Client: The target is a cysteine hydrolase from Rhodospirillales: MTNNALLIIDVQKGFINEYTRELPGKIEKLQNNYANVYAMQFINLEDSMFRKQLNWHKLSLNTQDTELAFKIRPDALVFSKYSYGATPEFIEYLQQQGITSIDVCGLSTDCCVAKIALDLFDNRILPKVLADYCASTAGCLVHKRALISLRHIIGKDNVI

The starting minibinder is: SPTPEMLARHAELAQRPEMQRVTAELIAAMQRLQAAFNRDPDGPEVKRLAAEVARILGEFAAVVAAVGYGPEEIARLIGRYVRFGEFLAKR

Here is the predicted structure of the unmutated complex.
């Protein structure tokens, strides 16, 4: 265990497909290894660029597909987000808690995981991306390519 | 690590109606606070719901003490809620 904190990104029913279906069960077990557990919960707002540019309408507010796809610990904190990246409030919270390194897992390796890893990096919080606990809704090859990119931009020792 | 006797005692105390009520109240209050924070971190609802959580934490701590938990056990049970409240107060 490299860190006392775990960030679980977007492991929600609307992101589960044939490529990601095994991830929720793995993460449900993983969370028990950490003192502090945090989750990001994506919500697709009505005016989002996801709707306008990608014609993608899943994970609308108050729909079942926004629900976490696993039983998160009752002591975890869940932060909503409306874009690919981490919210300023979440970064602020981590900084106030004195967290300078955090293990990162979830969906998707090539999208929100990559963006949030860089957001943490840019704010002097070391992201440790857990490769075996990430996946991509776009498939295994996209996931593997994203890991190569992450090793380059945050350091190979920080994708573990 | 907790002993089997400590785990059995904790399980028994957790089944008491007053423990179930205050635990459910705390979880529900915390869920409302997190939802309000996620909608508008700087909004007046966050302040109001944070005060409600603080009140319920006081009631929870009193009930837990009355059923026999010591101060260090109580601090561990409520610690994450206290830390989130401190974050909100500093913002």
């Amino acid at each position: 265990m490299t860190n006392n904190a775990l960030l679980i990104i977007d492991v929600q029913k609307g992101f589960i497909n044939e490529y990601t279906r095994e991830l929720p069960g793995k993460i449900e077990k993983l969370q028990n290894n950490y003192a502090n557990v945090y989750a990001m919960q994506f919500i697709n707002l009505e005016d989002s660029m996801f709707r306008k540019q990608l014609n993608w309408h899943k994970l609308s507010l108050n729909t079942q597909d926004t629900e976490l796809a696993f039983k998160i610990r009752p002591d975890a904190l869940v932060f909503s987000k409306y874009s690919y990246g981490a919210t300023p409030e979440f970064i602020e919270y981590l900084q106030q808690q004195g967290i300078t390194s955090i293990d990162v897992c979830g969906l998707s390796t090539d999208c929100c995981v990559a963006k949030i890893a860089l957001d943490l990096f840019d704010n002097r919080i070391l992201p440790k991306v857990l490769a075996d606990y990430c996946a991509s809704t776009a498939g295994c090859l996209v996931h593997k390519r994203a890991l190569i990119s992450l090793r380059h931009i945050i350091g190979k020792d920080n994708v573990i | 690590s907790p002993t089997p006797e400590m785990l059995a005692r904790h399980a028994e105390l957790a089944q008491r109606p007053e423990m179930q009520r205050v635990t459910a109240e705390l979880i529900a209050a915390m869920q409302r606070l997190q939802a309000a924070f996620n909608r508008d971190p700087d909004g007046p609802e966050v302040k109001r719901l944070a005060a409600e959580v603080a009140r319920i934490l006081g009631e929870f701590a009193a009930v837990v003490a009355a059923v026999g938990y010591g101060p260090e056990e109580i601090a561990r049970l409520i610690g994450r809620y206290v830390r989130f409240g401190e974050f909100l107060a500093k913002r």

Consultant: Every structure and outcome here is a computed prediction, with no laboratory measurement behind it.

Client: The first variant has isoleucine in place of the binder's Phe84, which sits in helix 4 against target Leu77 and Tyr93. Is that an improvement?

Consultant: No, a predicted regression, with no reliable binding arrangement. Isoleucine is hydrophobic too, but probably lacks the reach and flat face to cover both residues.

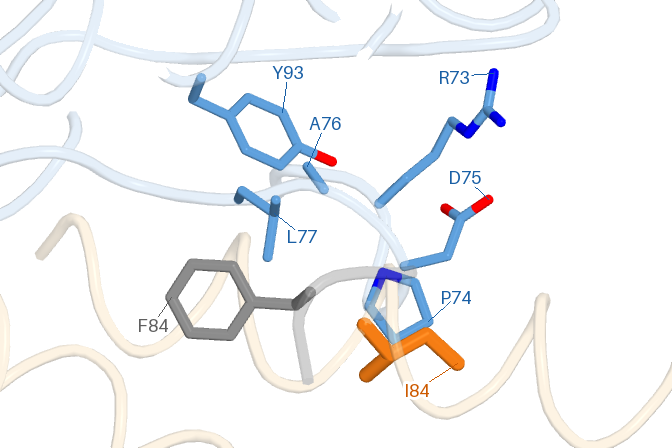
Isoleucine in place of Phe84, overlaid on the earlier pose near target Leu77 and Tyr93, with the old side chain gray, the new orange and target residues blue. Dashes in these pictures mark polar contacts in a single prediction; the description keeps to bonds found in a majority of the models.

Client: One turn along, binder Phe87 lies against the target's helical Glu92, Tyr93 and Gln96. Is binding worse or better with valine in its place?

Consultant: Worse, by prediction, and the binder's placement becomes uncertain. Valine is likely too small to span those three side chains.

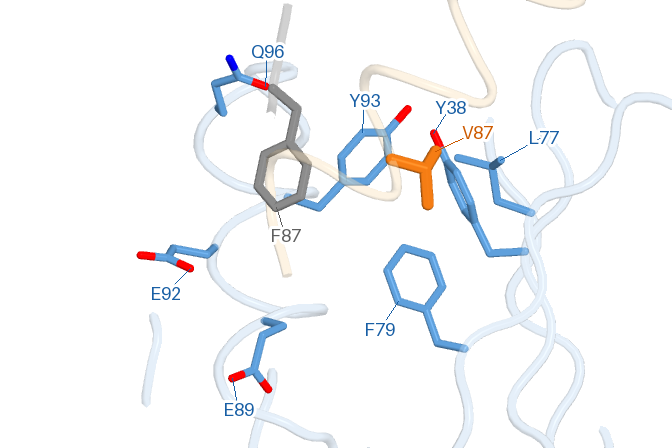
Valine in place of Phe87, overlaid on the earlier pose near target Glu92, Tyr93 and Gln96.

Client: Would leucine in place of binder Glu86, which only grazes target Gln96, help or hurt?

Consultant: It is expected to hurt, leaving no dependable model of the complex. So marginal a contact doesn't explain that.

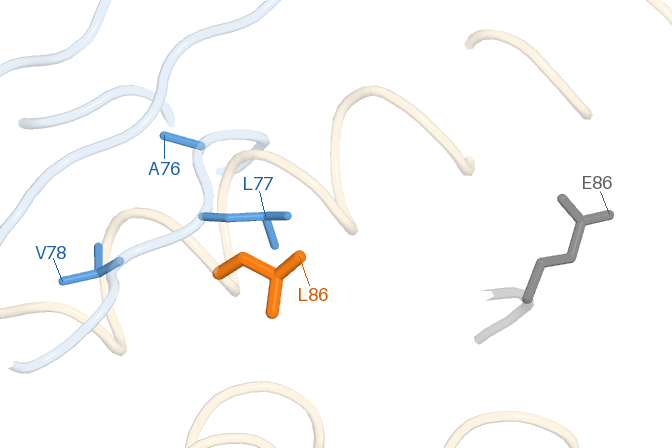
Leucine in place of Glu86, overlaid on the earlier pose with target Ala76, Leu77 and Val78.

Client: Binder Arg80, also in helix 4, rests against Asp75 in a target loop. What follows from serine in its place?

Consultant: Improvement, and a large predicted one. Ser80 still touches Asp75 and now hydrogen-bonds to its backbone. Binder Arg76 gains a salt bridge to Asp75, despite approaching the target's like-charged Arg73, and binder Leu77 settles against target Pro74. The small hydroxyl side chain may let the helix sit closer to the loop. This becomes the template, the design that further substitutions build on.

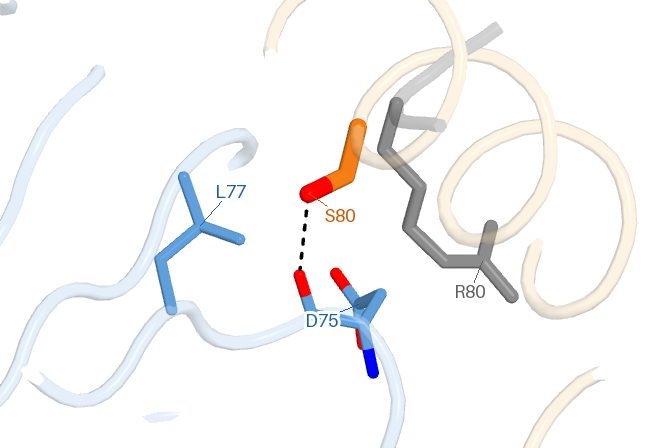
Serine in place of Arg80, with target Asp75 and Leu77.

Client: Next come tryptophan in place of binder Phe37, phenylalanine in place of Ser80 and arginine in place of Lys90. Phe37, in helix 2, contacts target Phe79 and Glu89, Ser80 holds Asp75, and Lys90 brushes Gln96. Do they improve binding?

Consultant: No, a large regression is predicted, with no trustworthy pose. Phenylalanine cannot make serine's side-chain hydrogen bond, and either larger ring could crowd the interface, but the effects can't be separated.

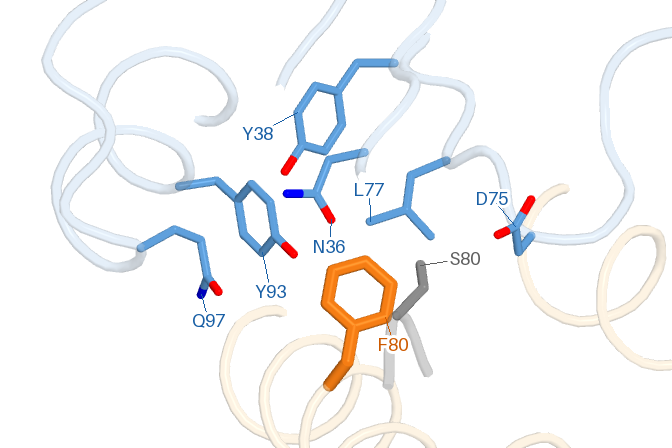
Phenylalanine in place of Ser80, with target Asp75, Leu77 and Tyr93.

Client: Is binding worse or better with only arginine in place of Lys90, beside target Gln96?

Consultant: Much worse in the prediction, and the binder shifts. Arginine keeps the charge and the same faint contact, so the cause is unclear.

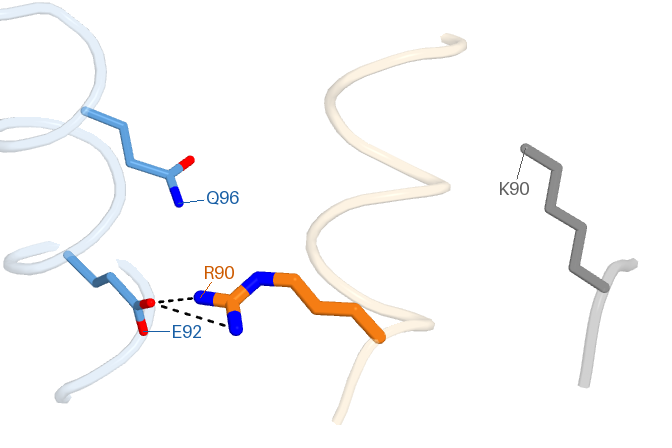
Arginine in place of Lys90 near target Glu92 and Gln96, with the old binder overlaid on the new pose.

Client: Take glycine in place of binder Ser1, isoleucine in place of Val63 and phenylalanine in place of Arg76. The first two make no lasting target contact, while Arg76 touches target Ala35 and Arg73 and pairs with Asp75. Help or hurt?

Consultant: They hurt the predicted interaction badly. None of the new residues holds a contact, the binder moves, and its Leu77 leaves target Pro74. Losing arginine from this polar patch is a plausible cause, though it isn't isolated.

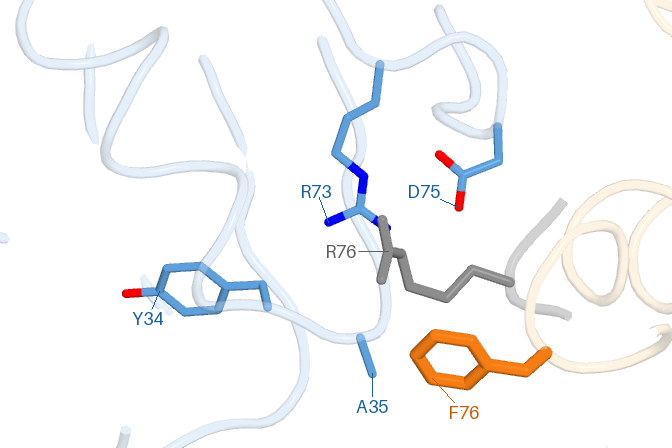
Phenylalanine in place of Arg76, with target Ala35, Arg73 and Asp75.

Client: Now histidine in place of binder Asn38, asparagine in place of Pro41 and tyrosine in place of Phe87. Asn38 hydrogen-bonds to the backbone of target Val78 and Ser80 and, through its own backbone, to Tyr82. Pro41 touches Glu89, and Phe87 covers Glu92, Tyr93 and Gln96. Your verdict?

Consultant: Decline, computed to be steep, with no convincing pose. Asparagine's amide can both donate and accept hydrogen bonds along a strand edge, a geometry histidine may not match. The other substitutions could contribute too.

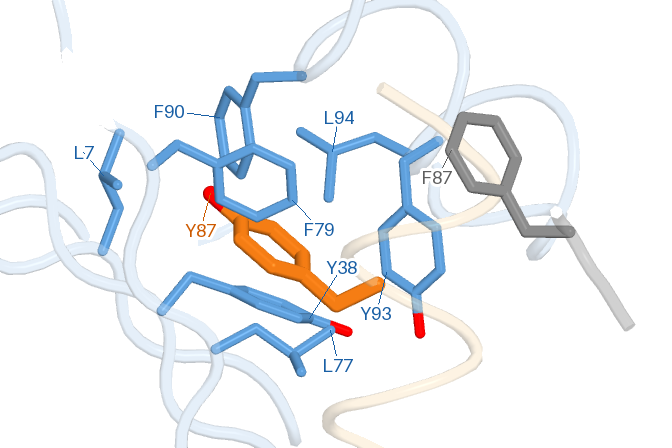
Tyrosine in place of Phe87, overlaid on the earlier pose near target Leu77, Phe79 and Tyr93.

Client: Consider glycine in place of binder Gln34, threonine in place of Leu77 and methionine in place of Phe84. Gln34, in helix 2, touches the target's Leu77 and bonds to its Val78 backbone. Binder Leu77 meets target Pro74 and Asp75, and Phe84 meets target Leu77 and Tyr93. An improvement?

Consultant: No, a major predicted regression, without a settled arrangement. Together they probably remove too much packing surface, and glycine and threonine also suit helices less well.

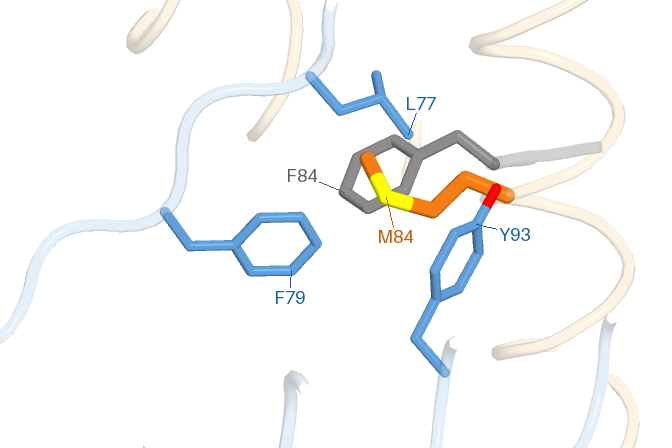
Methionine in place of Phe84, with target Leu77, Phe79 and Tyr93.

Client: Is binding worse or better with glutamate in place of that Gln34 and histidine in place of binder Arg83, which hydrogen-bonds to target Asn36 and touches Gln97?

Consultant: Far worse as modelled, with the pose in doubt. Glutamate cannot donate a hydrogen bond to a backbone carbonyl, and histidine may fall short of Asn36. Either could matter.

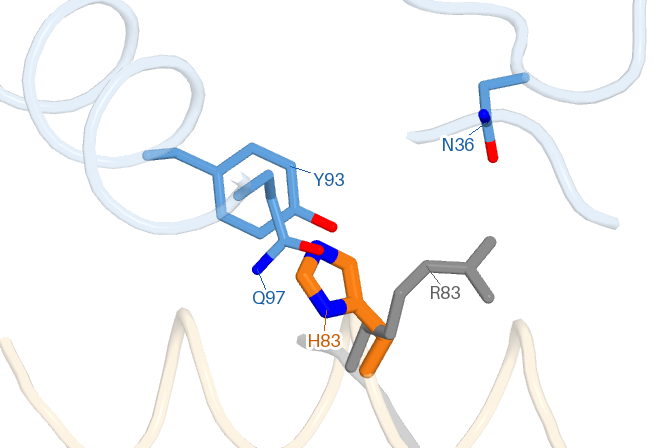
Histidine in place of Arg83, overlaid on the earlier pose near target Asn36, Tyr93 and Gln97.

Client: What about alanine in place of binder Leu77, glycine in place of Ser80 and aspartate in place of Arg83? The originals engage target Pro74, Asp75, Asn36 and Gln97. Would that help or hurt?

Consultant: It is expected to hurt greatly, and no reliable pose emerges. Helix 4 presumably loses packing and hydrogen bonds at once, while gaining a negative charge near target Asp75.

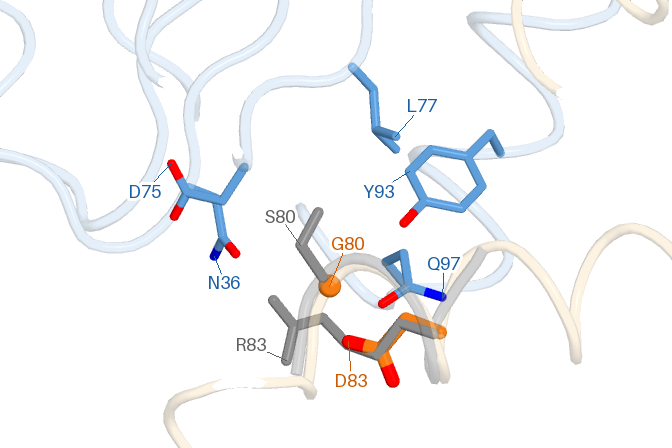
Aspartate in place of Arg83 and glycine in place of Ser80, with target Asn36, Asp75 and Gln97.

Client: Give me a verdict on methionine in place of binder Gln34, which meets target Leu77 and Val78, plus aspartate in place of Ala35, which has no stable contact.

Consultant: Decline, predicted to be large, with uncertain placement. Methionine gives up a hydrogen bond and aspartate is unfavorable within a helix, but this pair cannot show which matters.

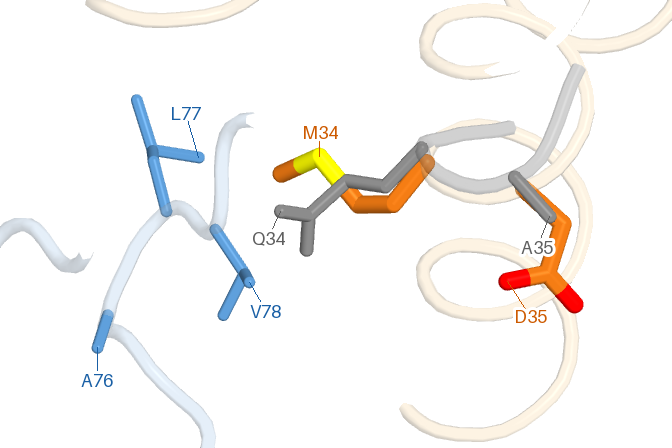
Methionine in place of Gln34 and aspartate in place of Ala35, overlaid on the earlier pose near target Ala76, Leu77 and Val78.

Client: Pair that same methionine with arginine in place of Lys90, beside target Gln96. Is that an improvement?

Consultant: No, predicted binding is about the same. Both new side chains only skim the target. Binder Tyr81 gains contact with target Asp75, while binder Arg76 loses its salt bridge and binder Leu77 leaves Pro74. The contacts don't explain why Arg90 is tolerated here but not alone. The template stays.

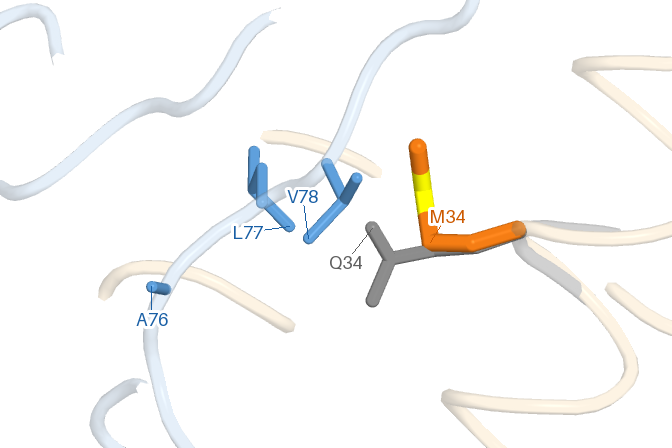
Methionine in place of Gln34, with target Ala76, Leu77 and Val78.

Client: Binder Tyr69 and Gly70 lie in a loop, without steady target contact. Is binding worse or better with proline in place of each?

Consultant: Better, the prediction says, and this is the new template. Neither proline engages the target, so contacts offer no explanation. They may stiffen the loop leading into helix 4.

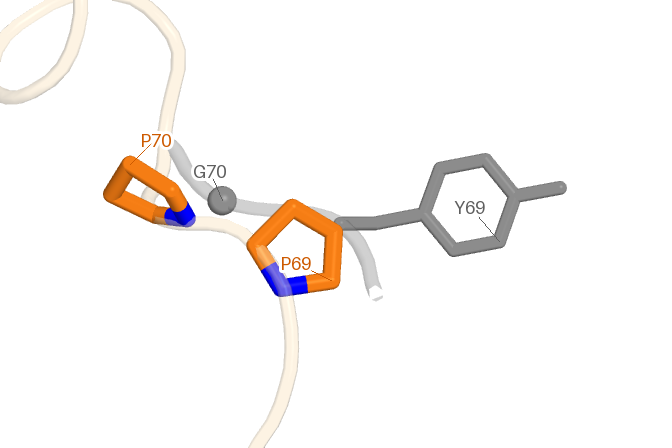
Proline in place of both Tyr69 and Gly70, with the old binder overlaid on the new pose and no target residue close enough to draw.

Client: Would histidine in place of binder Phe84 and methionine in place of Phe87, the two rings against target Tyr93, help or hurt?

Consultant: They hurt severely in the model. The binder adopts another pose, where neither residue keeps a target contact. This patch appears to prefer large nonpolar rings.

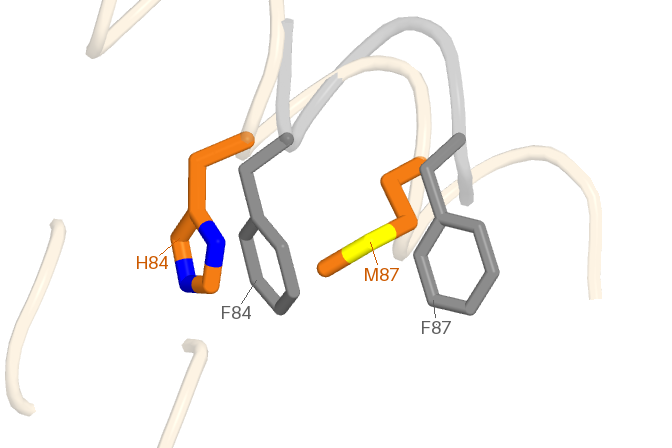
Histidine in place of Phe84 and methionine in place of Phe87, with the old binder overlaid on the new pose and no target residue close enough to draw.

Client: What is the consequence of methionine alone in place of binder Gln34, at target Leu77 and Val78?

Consultant: None, or almost none, is predicted, so the template stands. Met34 lies against target Phe79, as Phe84 now does, and Asn38 gains a hydrogen bond to target Ser80. These gains may offset glutamine's lost bond. That casts suspicion on Asp35 in the earlier pair, although the template differed.

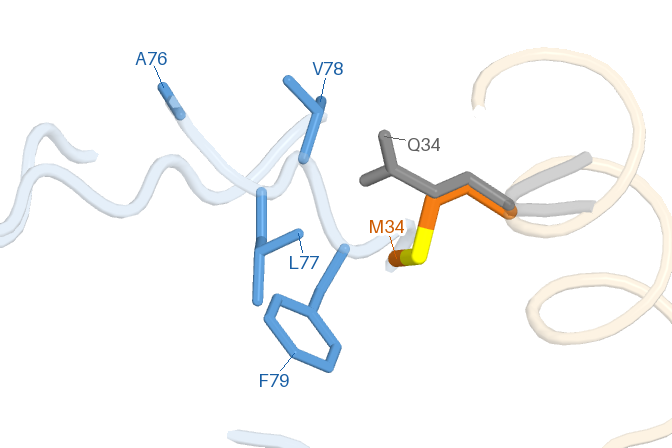
Methionine in place of Gln34, with target Leu77, Val78 and Phe79.

Client: Combine that methionine with arginine in place of binder Thr23, which has no steady contact in helix 2, and glutamine in place of Glu86, which grazes target Gln96. Does binding improve?

Consultant: Yes, a predicted improvement, and all three enter the template. Met34 covers target Leu77 and Phe79, and the same Asn38 and Phe84 gains appear. Arg23 brushes target Pro74, while Gln86 holds no contact. Since methionine alone was neutral, one or both partners seem necessary, perhaps by making the binder more positive near acidic target residues.

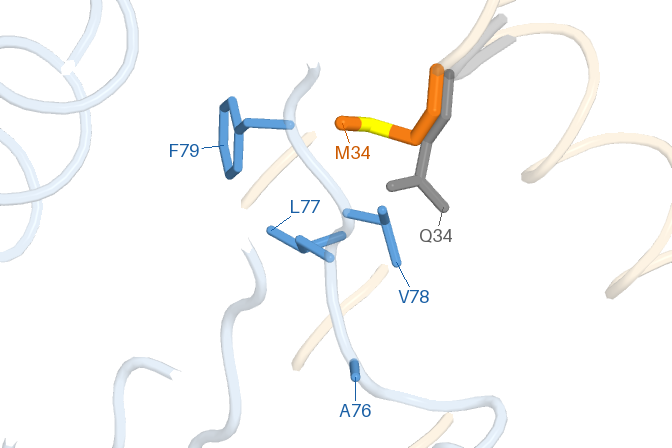
Methionine in place of Gln34, with target Ala76, Leu77, Val78 and Phe79.

Client: Is binding worse or better with lysine in place of binder Met34, methionine in place of Arg39 and phenylalanine in place of Leu77? Met34 covers target Leu77 and Phe79, Arg39 skims Tyr82, and binder Leu77 meets Pro74 and Asp75.

Consultant: Much worse, as computed. Met39 and Phe77 keep their predecessors' contacts, but Lys34 trades its packing for a hydrogen bond to the target's Ala76 backbone. Binder Asn38 loses its Val78 bond and Phe79 contact. A charge on this hydrophobic patch is the likely, though unproven, cause.

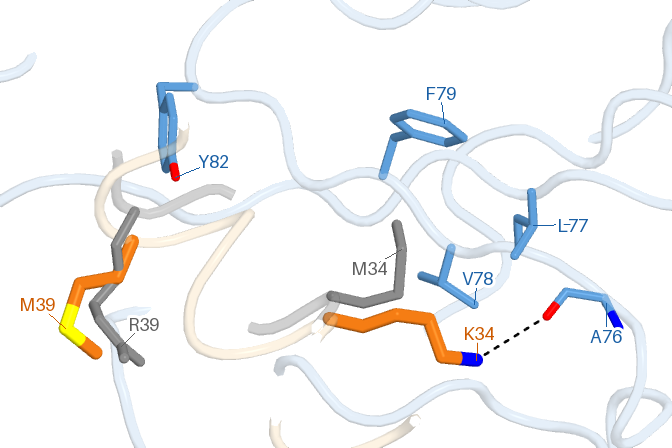
Lysine in place of Met34 and methionine in place of Arg39, with target Ala76, Leu77, Phe79 and Tyr82.

Client: Which design is best overall?

Consultant: The one carrying Arg23, Met34, Pro69, Pro70, Ser80 and Gln86, predicted to bind far better than the start through a confidently modelled interface: SPTPEMLARHAELAQRPEMQRVRAELIAAMQRLMAAFNRDPDGPEVKRLAAEVARILGEFAAVVAAVGPPPEEIARLIGSYVRFGQFLAKR

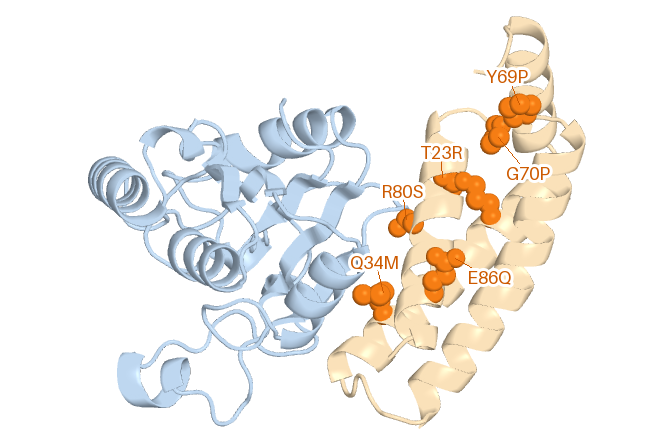
The final complex, with the target pale blue, the binder pale orange and side chains differing from the start as orange spheres.

Client: What does this target want from a binder?

Consultant: The predictions favor hydrophobic cover over target Leu77, Phe79 and Tyr93, supplied by phenylalanines at binder positions 37, 84 and 87 and methionine at 34, where glutamine also serves. Beside that, binder Asn38 supplies an amide for the target's strand edge, Arg83 reaches Asn36 and Arg91 pairs with Glu92. Against the target's Pro74 and Asp75 loop, they favor a small hydrogen-bonding serine at 80, flanked by binder Arg76 and Leu77. Prolines at 69 and 70 are favored without touching the target.

They disfavor smaller aliphatic residues at 84 or 87, arginine at 80 and leucine at 86, and arginine at 90 is risky. Charges at 34, aspartate at 35 and replacements for Phe37, Asn38, Arg76, Leu77 or Arg83 also look best avoided, though that evidence comes only from combined substitutions.